Target, the YhzD-like protein from Geobacillus: MSIQPLNEREMNDDSAKGDGDMPTYTLTAFERDGEKLLDETFEAANDEEAKKIGEQKLRERGCWDKTHRCVNASGKLILFHR

Starting design, a 67-residue minibinder: SPKRALVVVEKEGNKYGVDILARENGKASLMLFDVIASSEKEAKRKVIYILRRKLGISEDRIIFHFL

Predicted complex (target, then binder):
């Protein structure tokens, strides 16, 4: 099975580091049958901004009402819908 | 990269809803199920066992969130 490197991310407990880099967030969404609808990373200055950006991305894709979650770089759950 | 899981657990009456996001080599997959347990500690132990046995994911590669 081939792996898509463009969106490759690991769910790790990573600390944000460095002055020039903004923290990254991982956003995923699925249909109830397990079909992956969205799996991407994005940058935001902090968790509060990331919640807003994540919600915007989910709504743009029609996924706000689908199963989804957003995780910060340290593994903290900042958005969740079962 | 090694297979990892993020698990969200939510108590629902006398059972716990379990949401597992597993990732291996950049690919994410989702599993949803319930476990019968009398406590969060018991629910967590059952989930750890399932992930190890069914998905080959060791405890040190699991992040838990309890709602």
């Amino acid at each position: 099975m081939s792996i898509q490197p463009l969106n490759e991310r690991e769910m790790n407990d990573d600390s944000a580091k460095g002055d020039g880099d903004m923290p990254t967030y991982t956003l995923t969404a699925f249909e109830r049958d397990g079909e992956k609808l969205l799996d991407e990373t994005f940058e935001a200055a902090n968790d509060e901004e990331a919640k807003k950006i994540g919600e915007q991305k989910l709504r743009e894709r029609g996924c706000w009402d689908k199963t989804h979650r957003c995780v910060n770089a340290s593994g903290k759950l900042i958005l969740f819908h079962r | 990269s090694p297979k990892r899981a993020l698990v969200v657990v939510e108590k629902e009456g006398n059972k716990y809803g379990v949401d597992i996001l597993a990732r291996e080599n950049g690919k994410a997959s989702l599993m949803l199920f319930d476990v019968i347990a009398s406590s969060e500690k018991e629910a967590k132990r059952k989930v750890i066992y399932i992930l190890r046995r069914k998905l080959g994911i060791s405890e040190d590669r699991i992040i838990f969130h309890f709602l």

The site lies on the target's strands and adjoining loops, where hydrophobic Phe30, Val71, Leu77 and Phe80 sit among charged residues. The binder covers these with Leu6, Val8, Leu21, Leu30 and Leu67. Binder Asp19 forms a salt bridge with target Arg69, binder Arg23 with target Asp39, and binder Glu12 and Asp34 with target Arg82. All structures and effects on binding here are computed predictions, not measurements.

Round 1 combines Arg4Leu and Lys27Trp, and predicted affinity is far lower than at the start. Binder Arg4, on strand 1, has no stable target contact, and Lys27, on strand 3, only grazes target Lys36. The variant cannot be placed reliably, and such sparse contacts do not explain why.

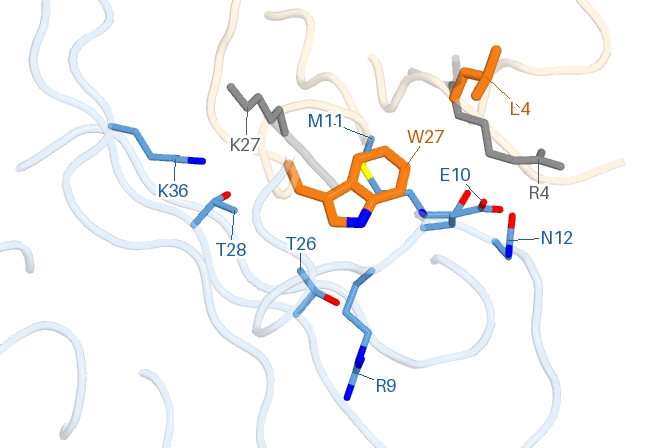
Arg4Leu and Lys27Trp laid onto the earlier pose, with old side chains gray, new ones orange and target residues, including Thr26, Thr28 and Lys36, blue. Each close-up shows one of several predicted models, with close polar atoms joined by dashes; only those that persist from model to model count as bonds in the text.

Round 2 tries His65Asp alone, giving much lower predicted affinity. On binder strand 4, His65 hydrogen-bonds to the backbone of target Gly75 and rests against Lys76 and Leu77. No dependable pose emerges with aspartate, which is probably too short and charged to replace the ring.

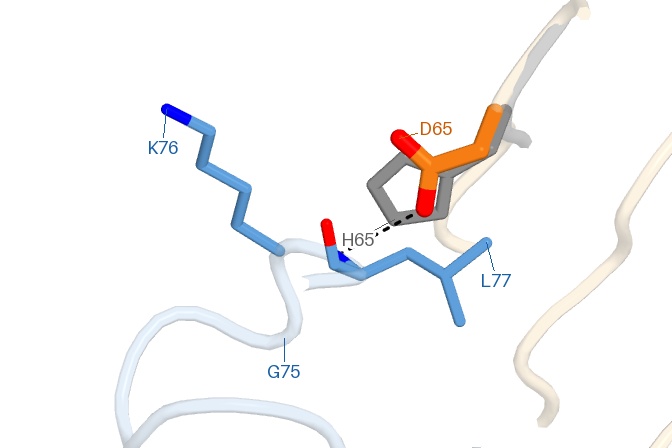
His65Asp beside target Gly75, Lys76 and Leu77.

In round 3, Gly17Tyr with His65Glu lowers predicted affinity sharply. Binder Tyr17, on strand 2, only brushes target Arg82, as glycine did. Glu65 keeps target Leu77 but loses Gly75 and Lys76. The binder shifts: its Leu6 leaves target Val71, and its Glu10 replaces Glu12 and Asp34 at target Arg82. Either edit could contribute.

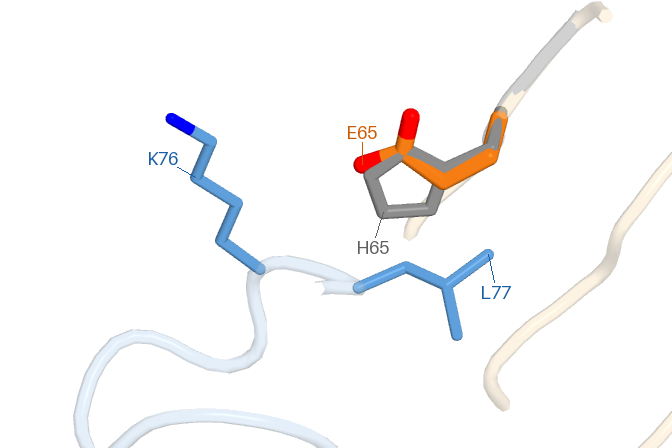
His65Glu near target Lys76 and Leu77, with the old binder laid onto the new pose.

Round 4 pairs Arg4Ile with His65Trp, and predicted affinity is far lower. Binder position 4 stays off the target, while tryptophan reproduces histidine's contacts with target Gly75, Lys76 and Leu77. The contacts leave this drop unexplained.

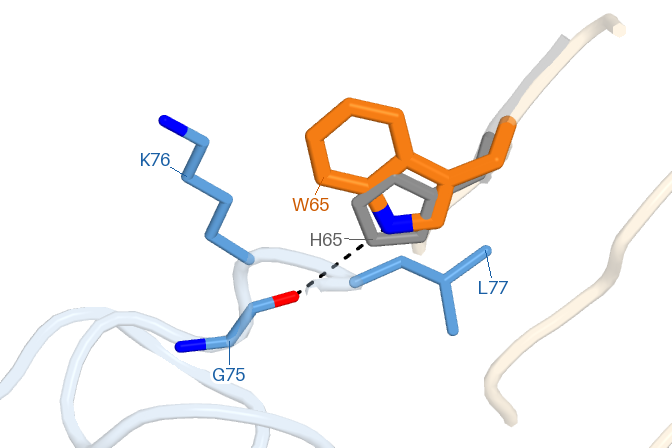
His65Trp with target Gly75, Lys76 and Leu77.

Round 5 brings Asn25Asp and His65Gln, with much lower predicted affinity. Binder Asn25 sits in a loop without a lasting target contact, and the variant has no trustworthy pose. Losing the histidine ring is a plausible cause, though the added loop charge cannot be excluded.

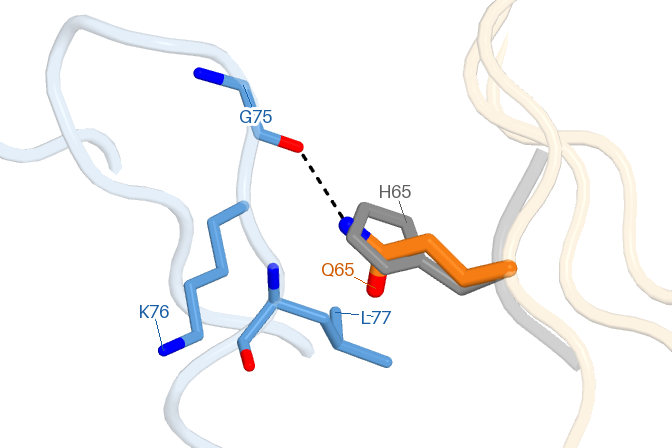
His65Gln next to target Gly75, Lys76 and Leu77.

For Asn25Asp with Ala28Leu in round 6, predicted affinity is far lower. Binder Ala28, on strand 3, skims target Phe30, Lys36 and Asp39; leucine packs against these and Thr28. However, the pose moves and binder Leu6 loses target Val71. The extra bulk may displace the binder, although Asp25, still off the target, is never tested alone.

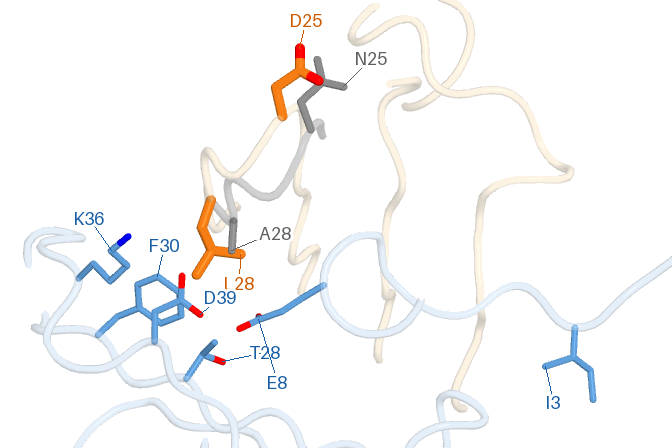
Ala28Leu and Asn25Asp, with target residues including Thr28, Phe30, Lys36 and Asp39.

Round 7 makes Val8Leu and Val18Tyr, and predicted affinity comes out much lower. Binder Val8, on strand 1, nestles against target Leu77 and Phe80, while binder Val18, on strand 2, just reaches target Arg82. The variant finds no reliable pose, perhaps because one or both larger side chains do not fit.

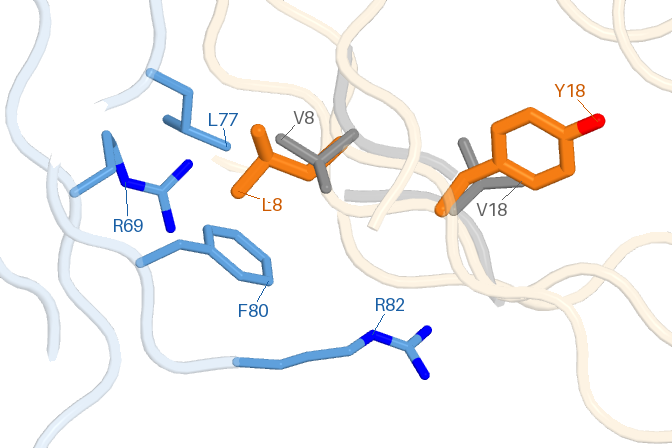
Val8Leu and Val18Tyr laid onto the earlier pose, near target Arg69, Leu77, Phe80 and Arg82.

Leu30His, in round 8, gives far lower predicted affinity. This strand 3 position still meets target Phe30 and Thr67, but the pose shifts and binder Leu6 gains a backbone hydrogen bond to target Arg69. A polar ring likely suits this patch less well than leucine.

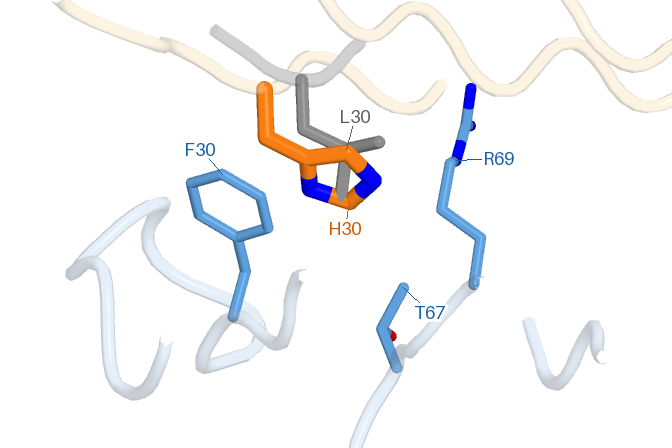
Leu30His among target Phe30, Thr67 and Arg69.

Round 9 tests Lys27Asn, and predicted affinity is higher. The binder's lysine grazed target Lys36, whereas asparagine makes no persistent contact. Removing a positive charge near another may relieve repulsion. This variant replaces the starting design as the current lead.

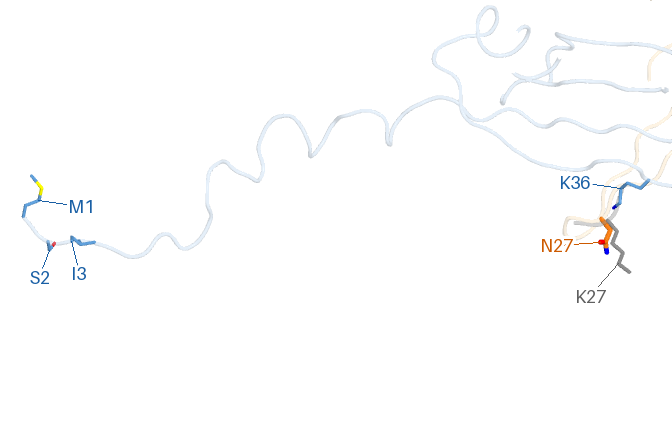
Lys27Asn with target Met1, Ser2, Ile3 and Lys36.

With Leu30Tyr in round 10, predicted affinity is lower than the current lead's. Tyrosine keeps target Phe30 and adds Thr67, and new bonds form elsewhere to target Arg69 and Arg82. Yet binder Asp19 loses its salt bridge to target Arg69, and binder His65 its bond to target Gly75. Fitting the larger ring seems to cost more than it returns.

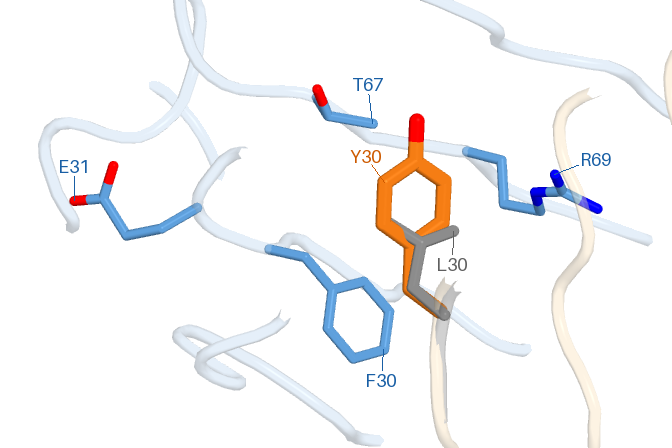
Leu30Tyr beside target Phe30, Glu31, Thr67 and Arg69.

Round 11 joins Gly17Leu to Arg61Lys, yielding lower predicted affinity. Binder Leu17 now lies against target Arg82, which binder Asp19 also engages. The binder's loop position 61 has no stable target contact before or after. These added contacts do not account for the decline.

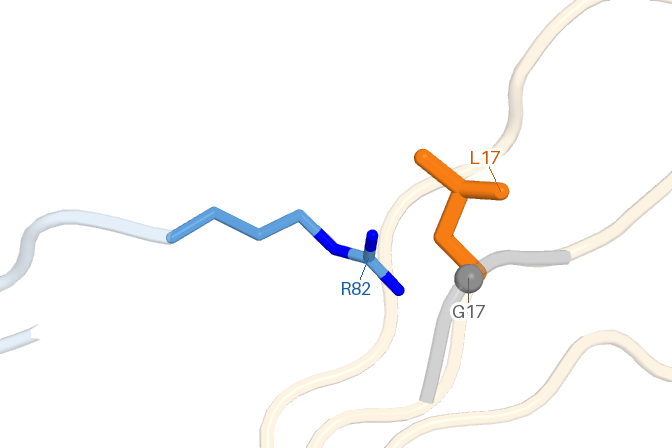
Gly17Leu next to target Arg82.

Round 12 introduces Val8Ile and Leu32Pro, and predicted affinity is much lower. Isoleucine retains target Leu77 and Phe80, while proline gives up a faint contact with target Arg32. Binder Asp19 leaves target Phe80 and, like binder Glu10, pairs with target Arg82. Proline lacks a backbone NH and may disturb strand 3, but its effect is not isolated.

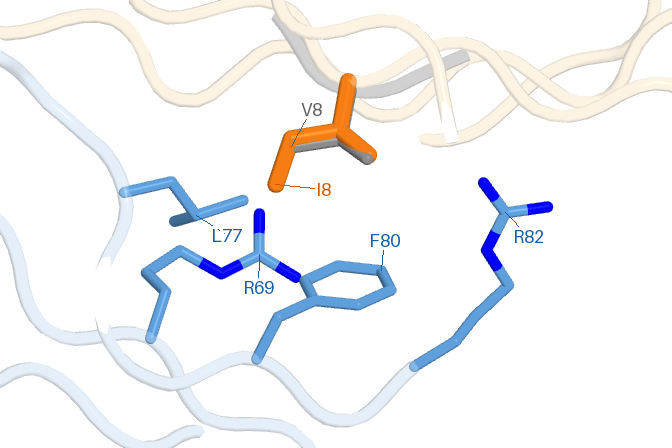
Val8Ile among target Arg69, Leu77, Phe80 and Arg82.

In round 13, Leu6Lys sends predicted affinity far lower. This strand 1 position trades packing against target Val71 for a backbone hydrogen bond to target Arg69, and binder His65 slips off target Lys76. A charged side chain appears ill suited to this hydrophobic spot.

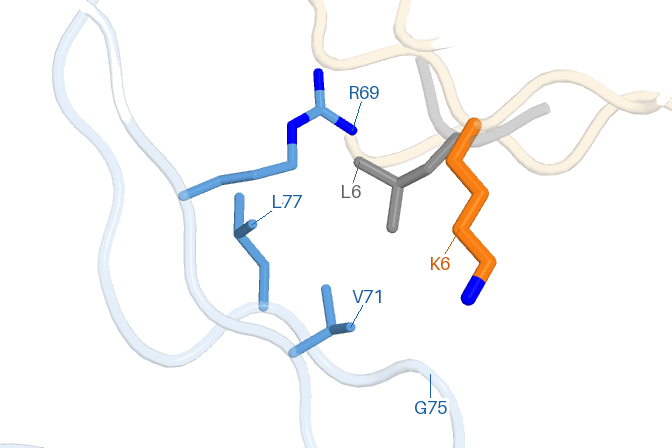
Leu6Lys near target Arg69, Val71, Gly75 and Leu77.

Round 14 makes Asp19Thr, with much lower predicted affinity. On binder strand 2, threonine keeps target Phe80 and hydrogen-bonds to target Arg82, but the salt bridge with target Arg69 disappears. A neutral hydroxyl is apparently a poor substitute for negative charge near these arginines.

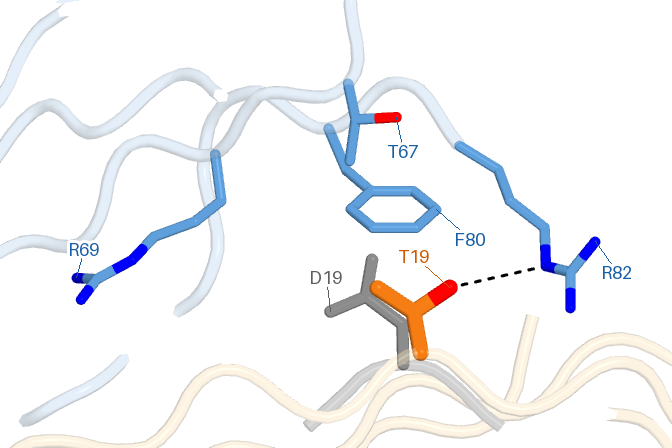
Asp19Thr with target Thr67, Arg69, Phe80 and Arg82.

Round 15 combines Leu21Glu and Ala28Pro, and predicted affinity is higher. On binder strand 2, Leu21 packed only against target Phe30. Glutamate preserves that contact and also lies along target Thr28 and Arg69, hydrogen-bonding to the former and forming a salt bridge with the latter. Binder Pro28 turns alanine's light touches into packing against target Phe30, Lys36 and Asp39. Binder Leu30 and Leu32 settle onto target Thr67 and Arg32, respectively. Charge pairing and proline's compact ring may both help, but their shares cannot be separated. Both edits join Lys27Asn in the current lead.

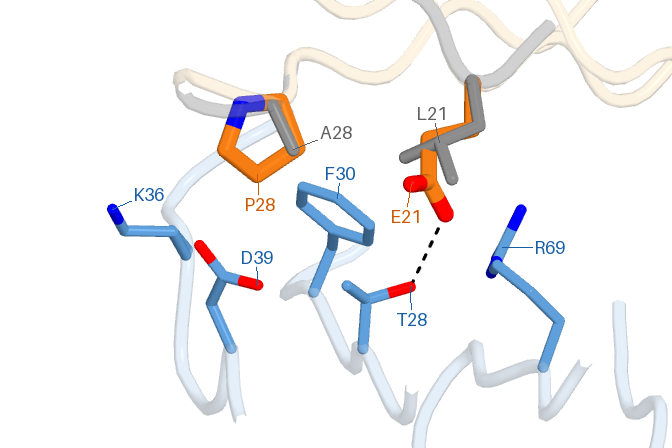
Leu21Glu and Ala28Pro with target Thr28, Phe30, Lys36, Asp39 and Arg69.

Round 16 tries Gly17Leu alone, and predicted affinity is essentially unchanged. Leucine rests on target Arg82, which glycine only brushed, but the contact seems to add little, and the current lead keeps glycine. Because the background differs from round 11, that earlier decline cannot be firmly assigned to Arg61Lys.

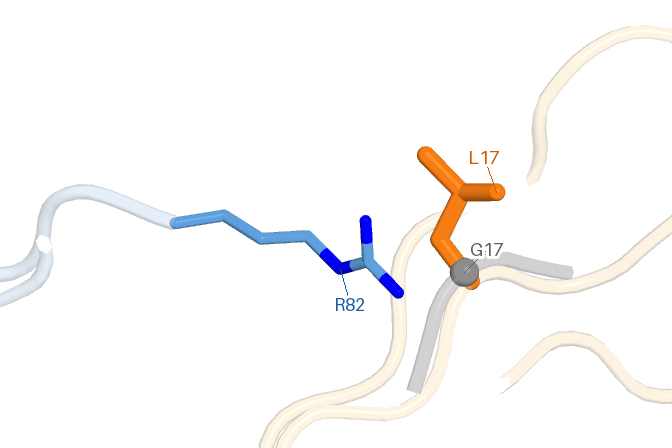
Gly17Leu beside target Arg82.

The best design carries Leu21Glu, Lys27Asn and Ala28Pro, with a confidently modelled interface and far higher predicted affinity than the start: SPKRALVVVEKEGNKYGVDIEARENGNPSLMLFDVIASSEKEAKRKVIYILRRKLGISEDRIIFHFL

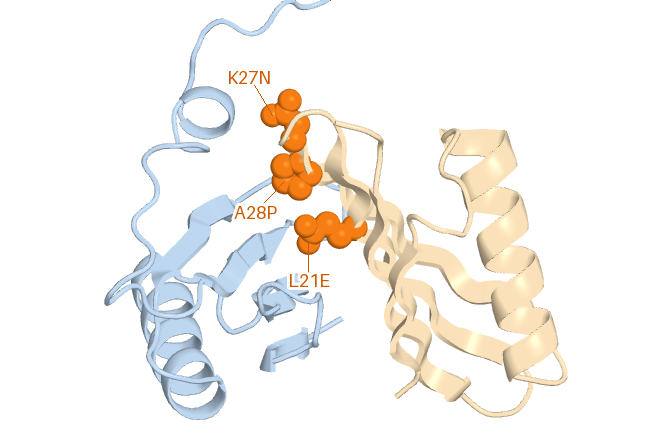
The whole final complex, with the target pale blue, the binder pale orange and side chains that differ from the start as orange spheres.

Against this target, the predictions favor modest hydrophobic side chains surrounded by matched charges. Binder Leu6 covers target Val71, binder Val8 meets target Leu77 and Phe80, and binder Leu30 fits target Phe30 and Thr67. Histidine remains the preferred residue at binder position 65, bonding to the backbone of target Gly75 while packing alongside it.

The target's arginines call for acidic partners: binder Asp19 and Glu21 for Arg69, and binder Asp34 for Arg82, supported by backbone bonds from binder Val18 and Phe33. Binder Arg23 answers target Asp39. Near target Lys36, the predictions favor a small neutral residue at binder position 27 and, together with Glu21, a compact proline at 28.

They disfavor lysine at binder position 6, an acid at 65, loss of charge at 19, and histidine or tyrosine at 30. Leucine at 8 or 28 and proline at 32 are suspect, though tested only alongside other edits. Extra contacts alone do not assure higher predicted affinity, especially when they displace existing packing or salt bridges.